# Fitting a minibinder to a trigger factor C-terminal domain-containing protein

A phenylalanine stands out on one helix of this site, with a tyrosine beside it and leucines and a methionine nearby. It belongs to our target, a trigger factor C-terminal domain-containing protein from Erysipelotrichales. All structures and binding outcomes here are computed, not measured.

Target: MKNSNDLSYEILLSINNKLINESKIFHKVKNDEIFTSNDVAQYALSQVQTKKDELELYKVLKKDYIDNDYMPDVKKIQTFNNLIEGAQLNIDFYTLMAQEFSKKD

Starting binder, 84 residues: SKESIEIILILKFEIYDAKIQIKILEIMIKNLEKRLKDDGKHFDDKERKEQEELLEKLKSFLKRAEKMKKAYEKEIKEEEKELE

Modelled complex:
Amino acid sequence: MKNSNDLSYEILLSINNKLINESKIFHKVKNDEIFTSNDVAQYALSQVQTKKDELELYKVLKKDYIDNDYMPDVKKIQTFNNLIEGAQLNIDFYTLMAQEFSKKD
Amino acid sequence: SKESIEIILILKFEIYDAKIQIKILEIMIKNLEKRLKDDGKHFDDKERKEQEELLEKLKSFLKRAEKMKKAYEKEIKEEEKELE
Repeated sequence: MKNSNDLSYEILLSINNKLINESKIFHKVKNDEIFTSNDVAQYALSQVQTKKDELELYKVLKKDYIDNDYMPDVKKIQTFNNLIEGAQLNIDFYTLMAQEFSKKD
Repeated sequence: SKESIEIILILKFEIYDAKIQIKILEIMIKNLEKRLKDDGKHFDDKERKEQEELLEKLKSFLKRAEKMKKAYEKEIKEEEKELE
């Protein structure tokens, strides 16, 4: 069984990786520098994996809350559901982005 | 509670991530709109339609990202009230 310290560490690690990756790509896009479809696709692929990891983390957090709380609050369950849905939407967005910018036309 | 604190931390980072995603989308939309305006004569009809469809997809994702960000902002306020 995962403990809360392991889950908190996973959250912090995910956030740090997001900040590093977003800073690098964001500067290239903002400055209208030399920018290839491959650069966009590689950024998108890294984001897909990050969002998949978040999706699984939020599912684990939801299950852990329900299993260990005496009287689970419906509002907290809905928040976990929204986080899960948001992670899935982000997977879908970055998957489309990777596909579109990996094409040769 | 511990759960409320963890949820608030998660929501804060998802709001930050949504803000960055929105900025990236705005830049991509701006760049594609400029390319369609300036270089539209370089596209044949098929290519132009494909790029216009992509532009509409990007705009749809922007609207959805803004909606999710607002939902997270509302949920943070609800969790903060519980800690009082």

Mutations are always in the binder, and each step starts from the best design so far, the working design.

## Step 1: L25->F + F61->L

The predicted consequence of L25->F + F61->L for complex formation is a loss. Both original residues, one on each binder helix, rest against target F93. The new F25 meets target M97 instead, while L61 keeps F93 but trades target L96 for M97. Poorer cover of F93 may be the cost, and we drop the pair.

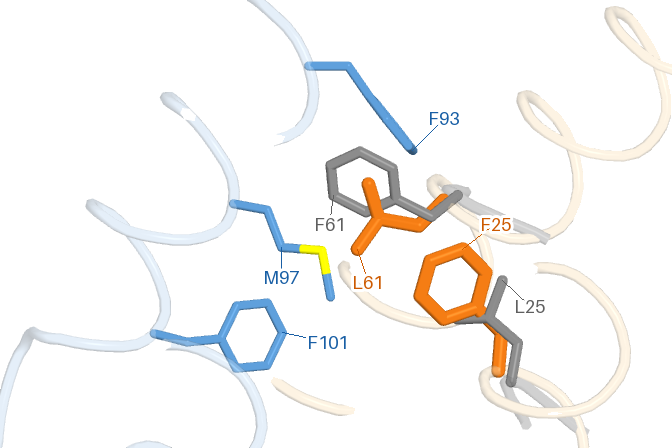
F61->L and L25->F near target F93, M97 and F101, with the old binder laid onto the new pose, old side chains gray, new ones orange and target residues blue. The close-ups each come from a single predicted structure, whose polar contacts are dashed; the discussion ignores those that don't recur across predictions.

## Step 2: K2->F + I7->A + R64->Y

Applied to the working design, K2->F + I7->A + R64->Y disfavors predicted binding. On helix 1, I7 lies against target K76 and F80, which alanine cannot reach. Binder K57 also loses its salt bridge to target E100. Firmer contact between the new Y64 and target L89 apparently does not compensate.

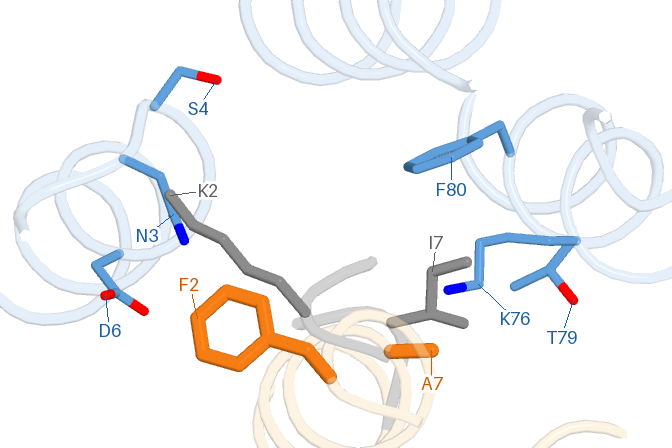
I7->A and K2->F with target S4, D6, K76 and F80.

## Step 3: E14->D + E50->D + L58->P

With E14->D + E50->D + L58->P, the modelled interaction loses strength. The shorter D14 keeps a salt bridge to target K51 and adds one to K18, but gives up the hydrogen bond and packing with target Y58. Proline reaches target F101 but may distort helix 2, so either change could be responsible.

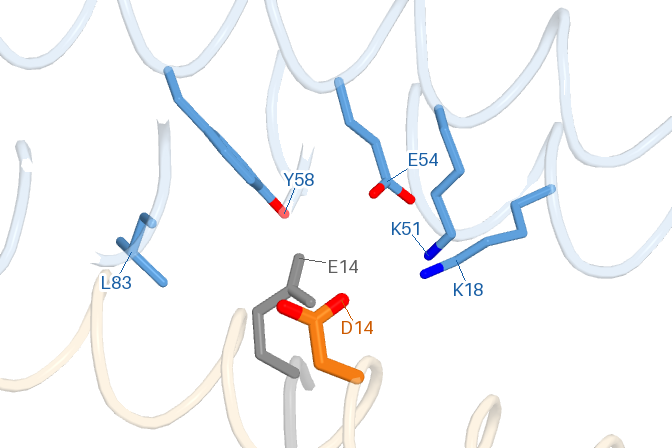
E14->D among target K18, K51, E54 and Y58.

## Step 4: L54->I + F61->Y + E75->I

L54->I + F61->Y + E75->I makes no real difference to predicted complex formation. Along helix 2, Y61 retains target F93 but lets go of L96, and I75 replaces a hydrogen bond to target N82 with packing against T79. The starting sequence remains the working design.

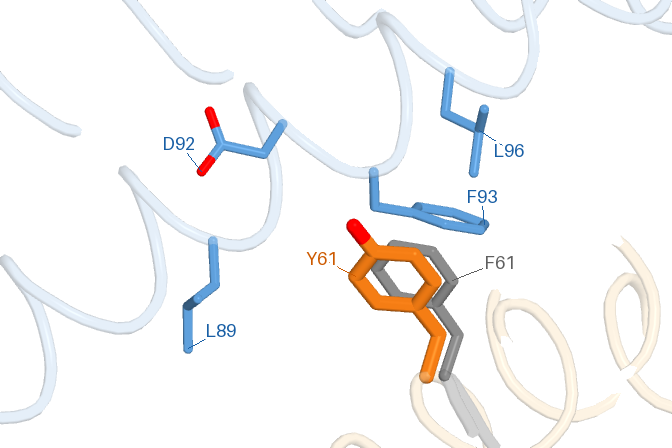
F61->Y beside target L89, D92, F93 and L96.

## Step 5: K23->F + A65->F

K23->F + A65->F strongly favors predicted binding. Neither original residue holds a lasting contact. Now F65, on helix 2, sits against target L89, N90 and F93, while F23, on helix 1, meets target K18. The binder shifts, bringing its M28 to target F93 and its L54 to target L96. Burying more hydrophobic surface plausibly outweighs the polar links lost to target K76 and E100, though I cannot divide the credit. Both mutations go forward.

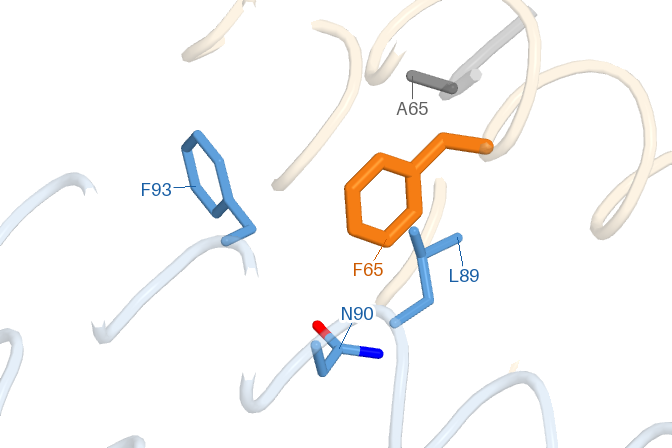
A65->F with target L89, N90 and F93.

## Step 6: I24->L + K34->D

The I24->L + K34->D variant roughly keeps the working design's predicted strength. Binder position 24 exchanges target I15 for F93 and M97, perhaps an even hydrophobic trade, and position 34 stays out of contact. Neither mutation is kept.

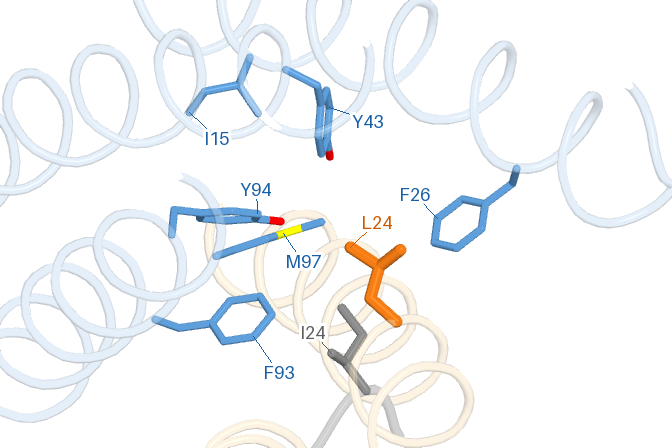
I24->L with target I15, F93 and M97.

## Step 7: M28->F + L58->Y

For M28->F + L58->Y, the computed effect on binding is negligible. Binder F28 leaves target F93 for M97 and F101, and binder Y58 firms up a marginal contact with target L96. Extra aromatic bulk here seems to buy little, and the working design stands.

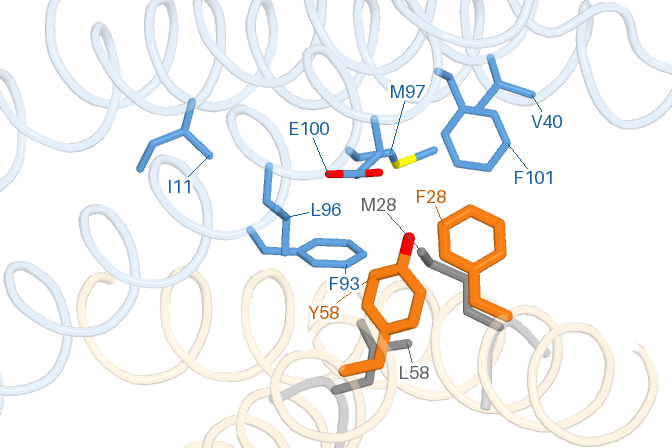
M28->F and L58->Y near target F93, L96, M97 and F101.

## Step 8: L9->Q + F13->K + Q21->N

Introduced into helix 1, L9->Q + F13->K + Q21->N favors predicted binding. Binder F13 holds a nonpolar ring against acidic target E54, whereas lysine offers a salt bridge, albeit near the like charge of target K51. The shorter N21 preserves glutamine's contacts with target F93 and Y94 and adds a hydrogen bond to N90. Position 9 has no lasting contact either way. Better polar matching is a likely explanation, and all three go forward together.

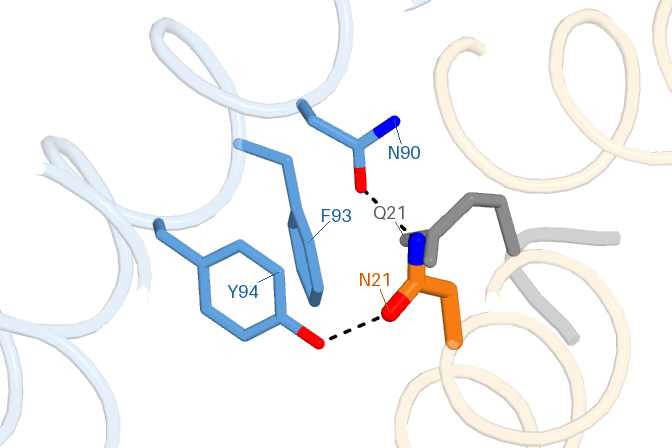
Q21->N beside target N90, F93 and Y94.

## Step 9: E3->R + I24->L + L25->F

The modelled interaction weakens greatly with E3->R + I24->L + L25->F. The binder docks differently, with R3 bridging to target D64 and L24 against target I25, F26, V29 and Y43. Binder F25 again abandons target F93 for M97. Since I24->L is tolerated in step 6 and L25->F also features in the loss at step 1, I suspect F25, though the charge reversal could contribute.

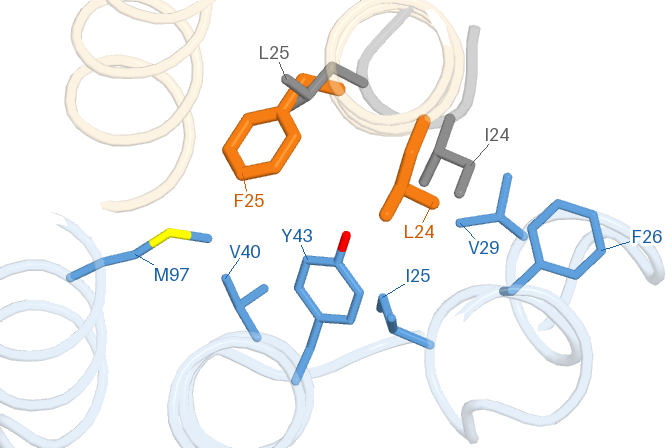
I24->L and L25->F near target I25, F26, V29, Y43 and M97, with the old binder laid onto the new pose.

## Step 10: E6->M + M28->F + E75->N

E6->M + M28->F + E75->N brings neither gain nor loss in predicted binding. Binder M6 finds target L61, and F28 swaps target F93 for L7 and F101. N75 hydrogen-bonds to target T79 as well as N82, but binder Y72 loses its bond to the N82 backbone. These effects may cancel, and nothing is retained.

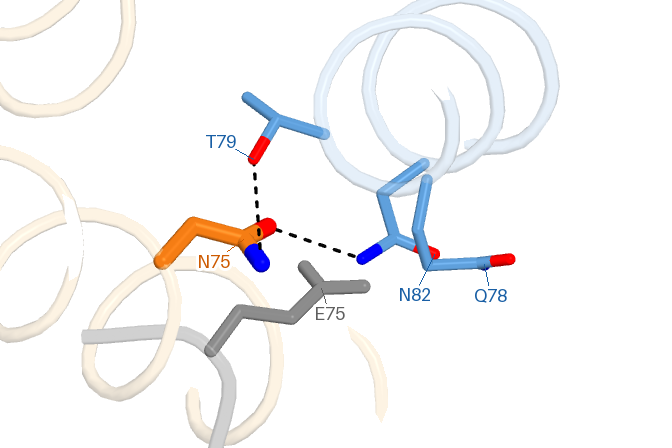
E75->N with target Q78, T79 and N82.

## Step 11: S4->G + N21->A + M68->E

On the working design, S4->G + N21->A + M68->E is predicted to be binding-neutral. A21 still touches target F93 but forfeits the hydrogen bonds to N90 and Y94. Binder E68 leaves target L89 and sits near acidic E85. The contacts do not explain this tolerance, which cautions against crediting step 8 to N21 alone. We set the variant aside.

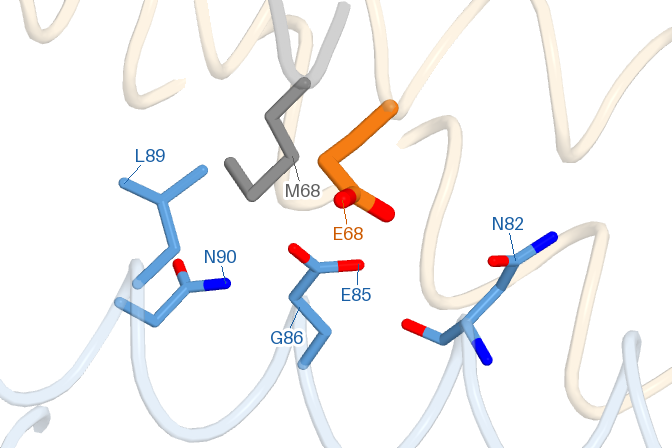
M68->E near target E85, G86 and L89.

## Step 12: I24->F + F65->V + Y72->V

The I24->F + F65->V + Y72->V variant loses a great deal of predicted strength. On helix 2, V65 only grazes target L89, surrendering N90 and F93, and V72 loses target N82 and L83. The binder shifts, with F24 against target I25, Y43 and M97, and E14 loses its salt bridge to target K51. Valine is probably too short to replace these rings, although the bulkier F24 may also displace the binder.

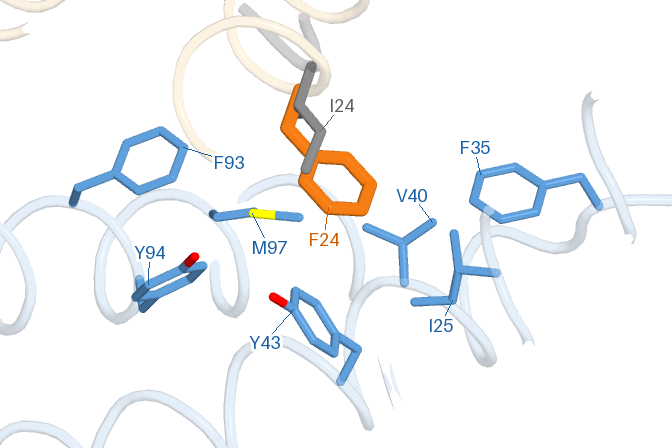
I24->F among target I25, Y43, F93 and M97.

## Step 13: E3->I + F65->M

E3->I + F65->M leaves predicted complex formation about where it is. Binder I3 gains contact with target Y65 and K76, while binder M65 retains target L89 and F93 but not N90. A long hydrophobic chain can apparently replace the ring, unless I3 masks a cost. The working design is unchanged.

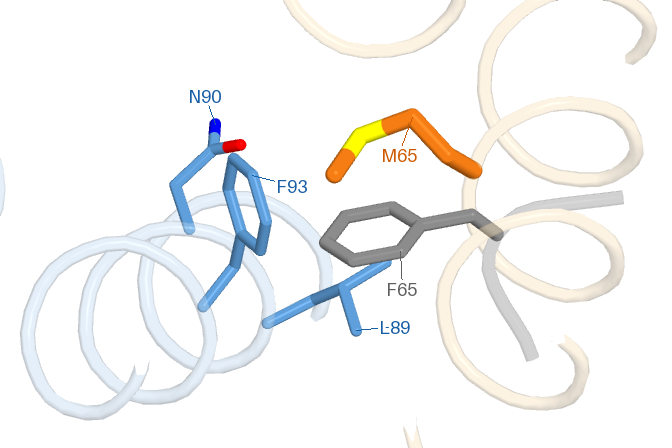
F65->M with target L89, N90 and F93.

## Step 14: I20->L + I24->M

I20->L + I24->M is neutral for modelled binding. Binder L20 merely brushes target Y43. M24 settles against target Y94 as binder N21 loses its packing there, which looks like redistributed contact. Neither mutation goes forward.

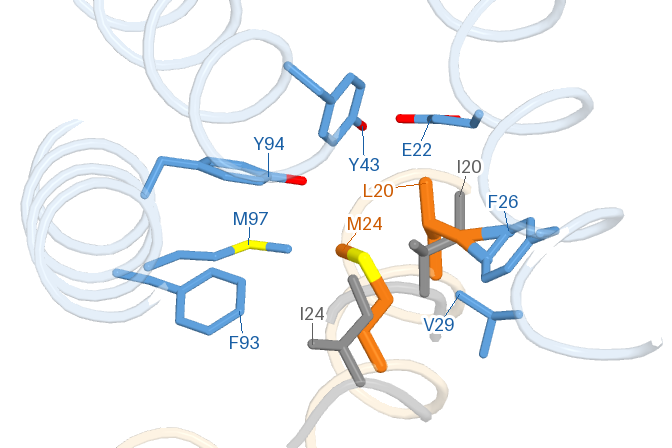
I24->M and I20->L near target Y43, F93, Y94 and M97.

## Step 15: L58->F + E82->L

With L58->F + E82->L, the predicted interaction holds about steady. Binder F58 engages target L96 more fully, while L82 loses both the salt bridge to target K76 and an unfavorable approach to D73. Those changes may offset each other, and the pair is not adopted.

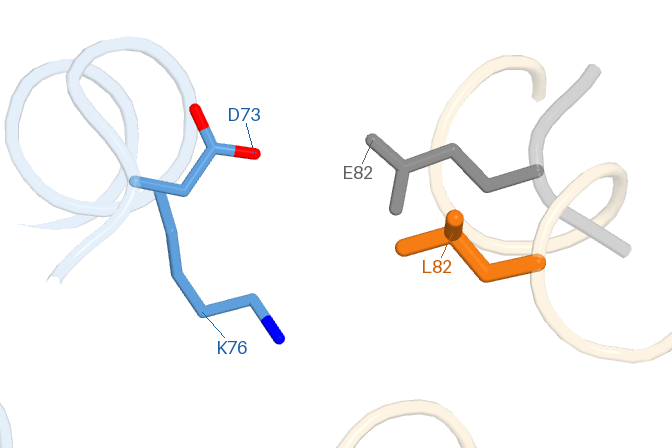
E82->L with target D73 and K76.

## Step 16: M28->F + E75->N

M28->F + E75->N has no appreciable consequence for predicted binding. The binder shifts, and F28 exchanges target F93 for F101. As in step 10, N75 gains a hydrogen bond to target T79 while binder Y72 loses its bond to the target N82 backbone, seemingly an even trade. Neither is kept.

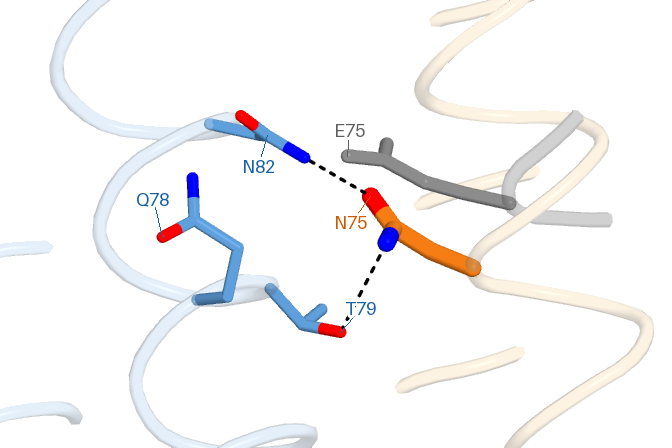
E75->N beside target Q78, T79 and N82.

## What this target wants

The best design comes from step 8 and carries L9->Q + F13->K + Q21->N + K23->F + A65->F. It is predicted to bind far better than the start, with a confidently modelled interface.

Final binder: SKESIEIIQILKKEIYDAKINIFILEIMIKNLEKRLKDDGKHFDDKERKEQEELLEKLKSFLKRFEKMKKAYEKEIKEEEKELE

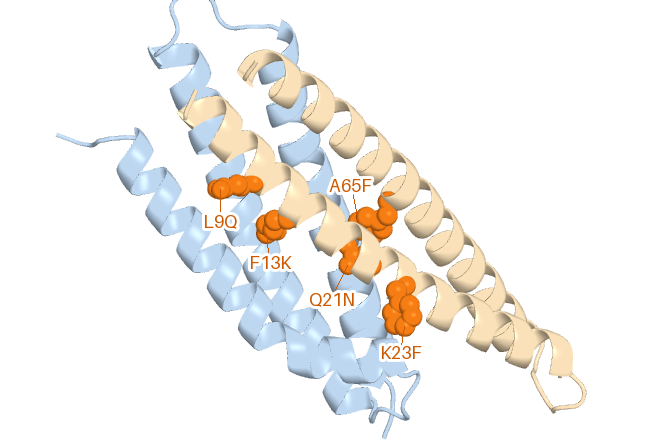
The final complex, with the target pale blue, the binder pale orange and side chains that differ from the start as orange spheres.

The predictions favor a hydrophobic cluster around target F93, built from binder L25, M28, F61 and a large side chain at 65, either phenylalanine or methionine. Binder I7, I10, L11 and Y72 extend the packing over the region around target F80 and L83.

They also favor matched charges, with binder E14 and D17 facing target K51 and binder K13 facing target E54. Binder N21 suits target N90 and Y94, though its hydrogen bonds appear dispensable.

Avoid shortening binder 7 or 14, valine at 65 or 72, phenylalanine at 25 and proline within helix 2. Each accompanies a predicted loss, though none is tested alone. Larger rings at binder 28 and 58 offer no predicted advantage.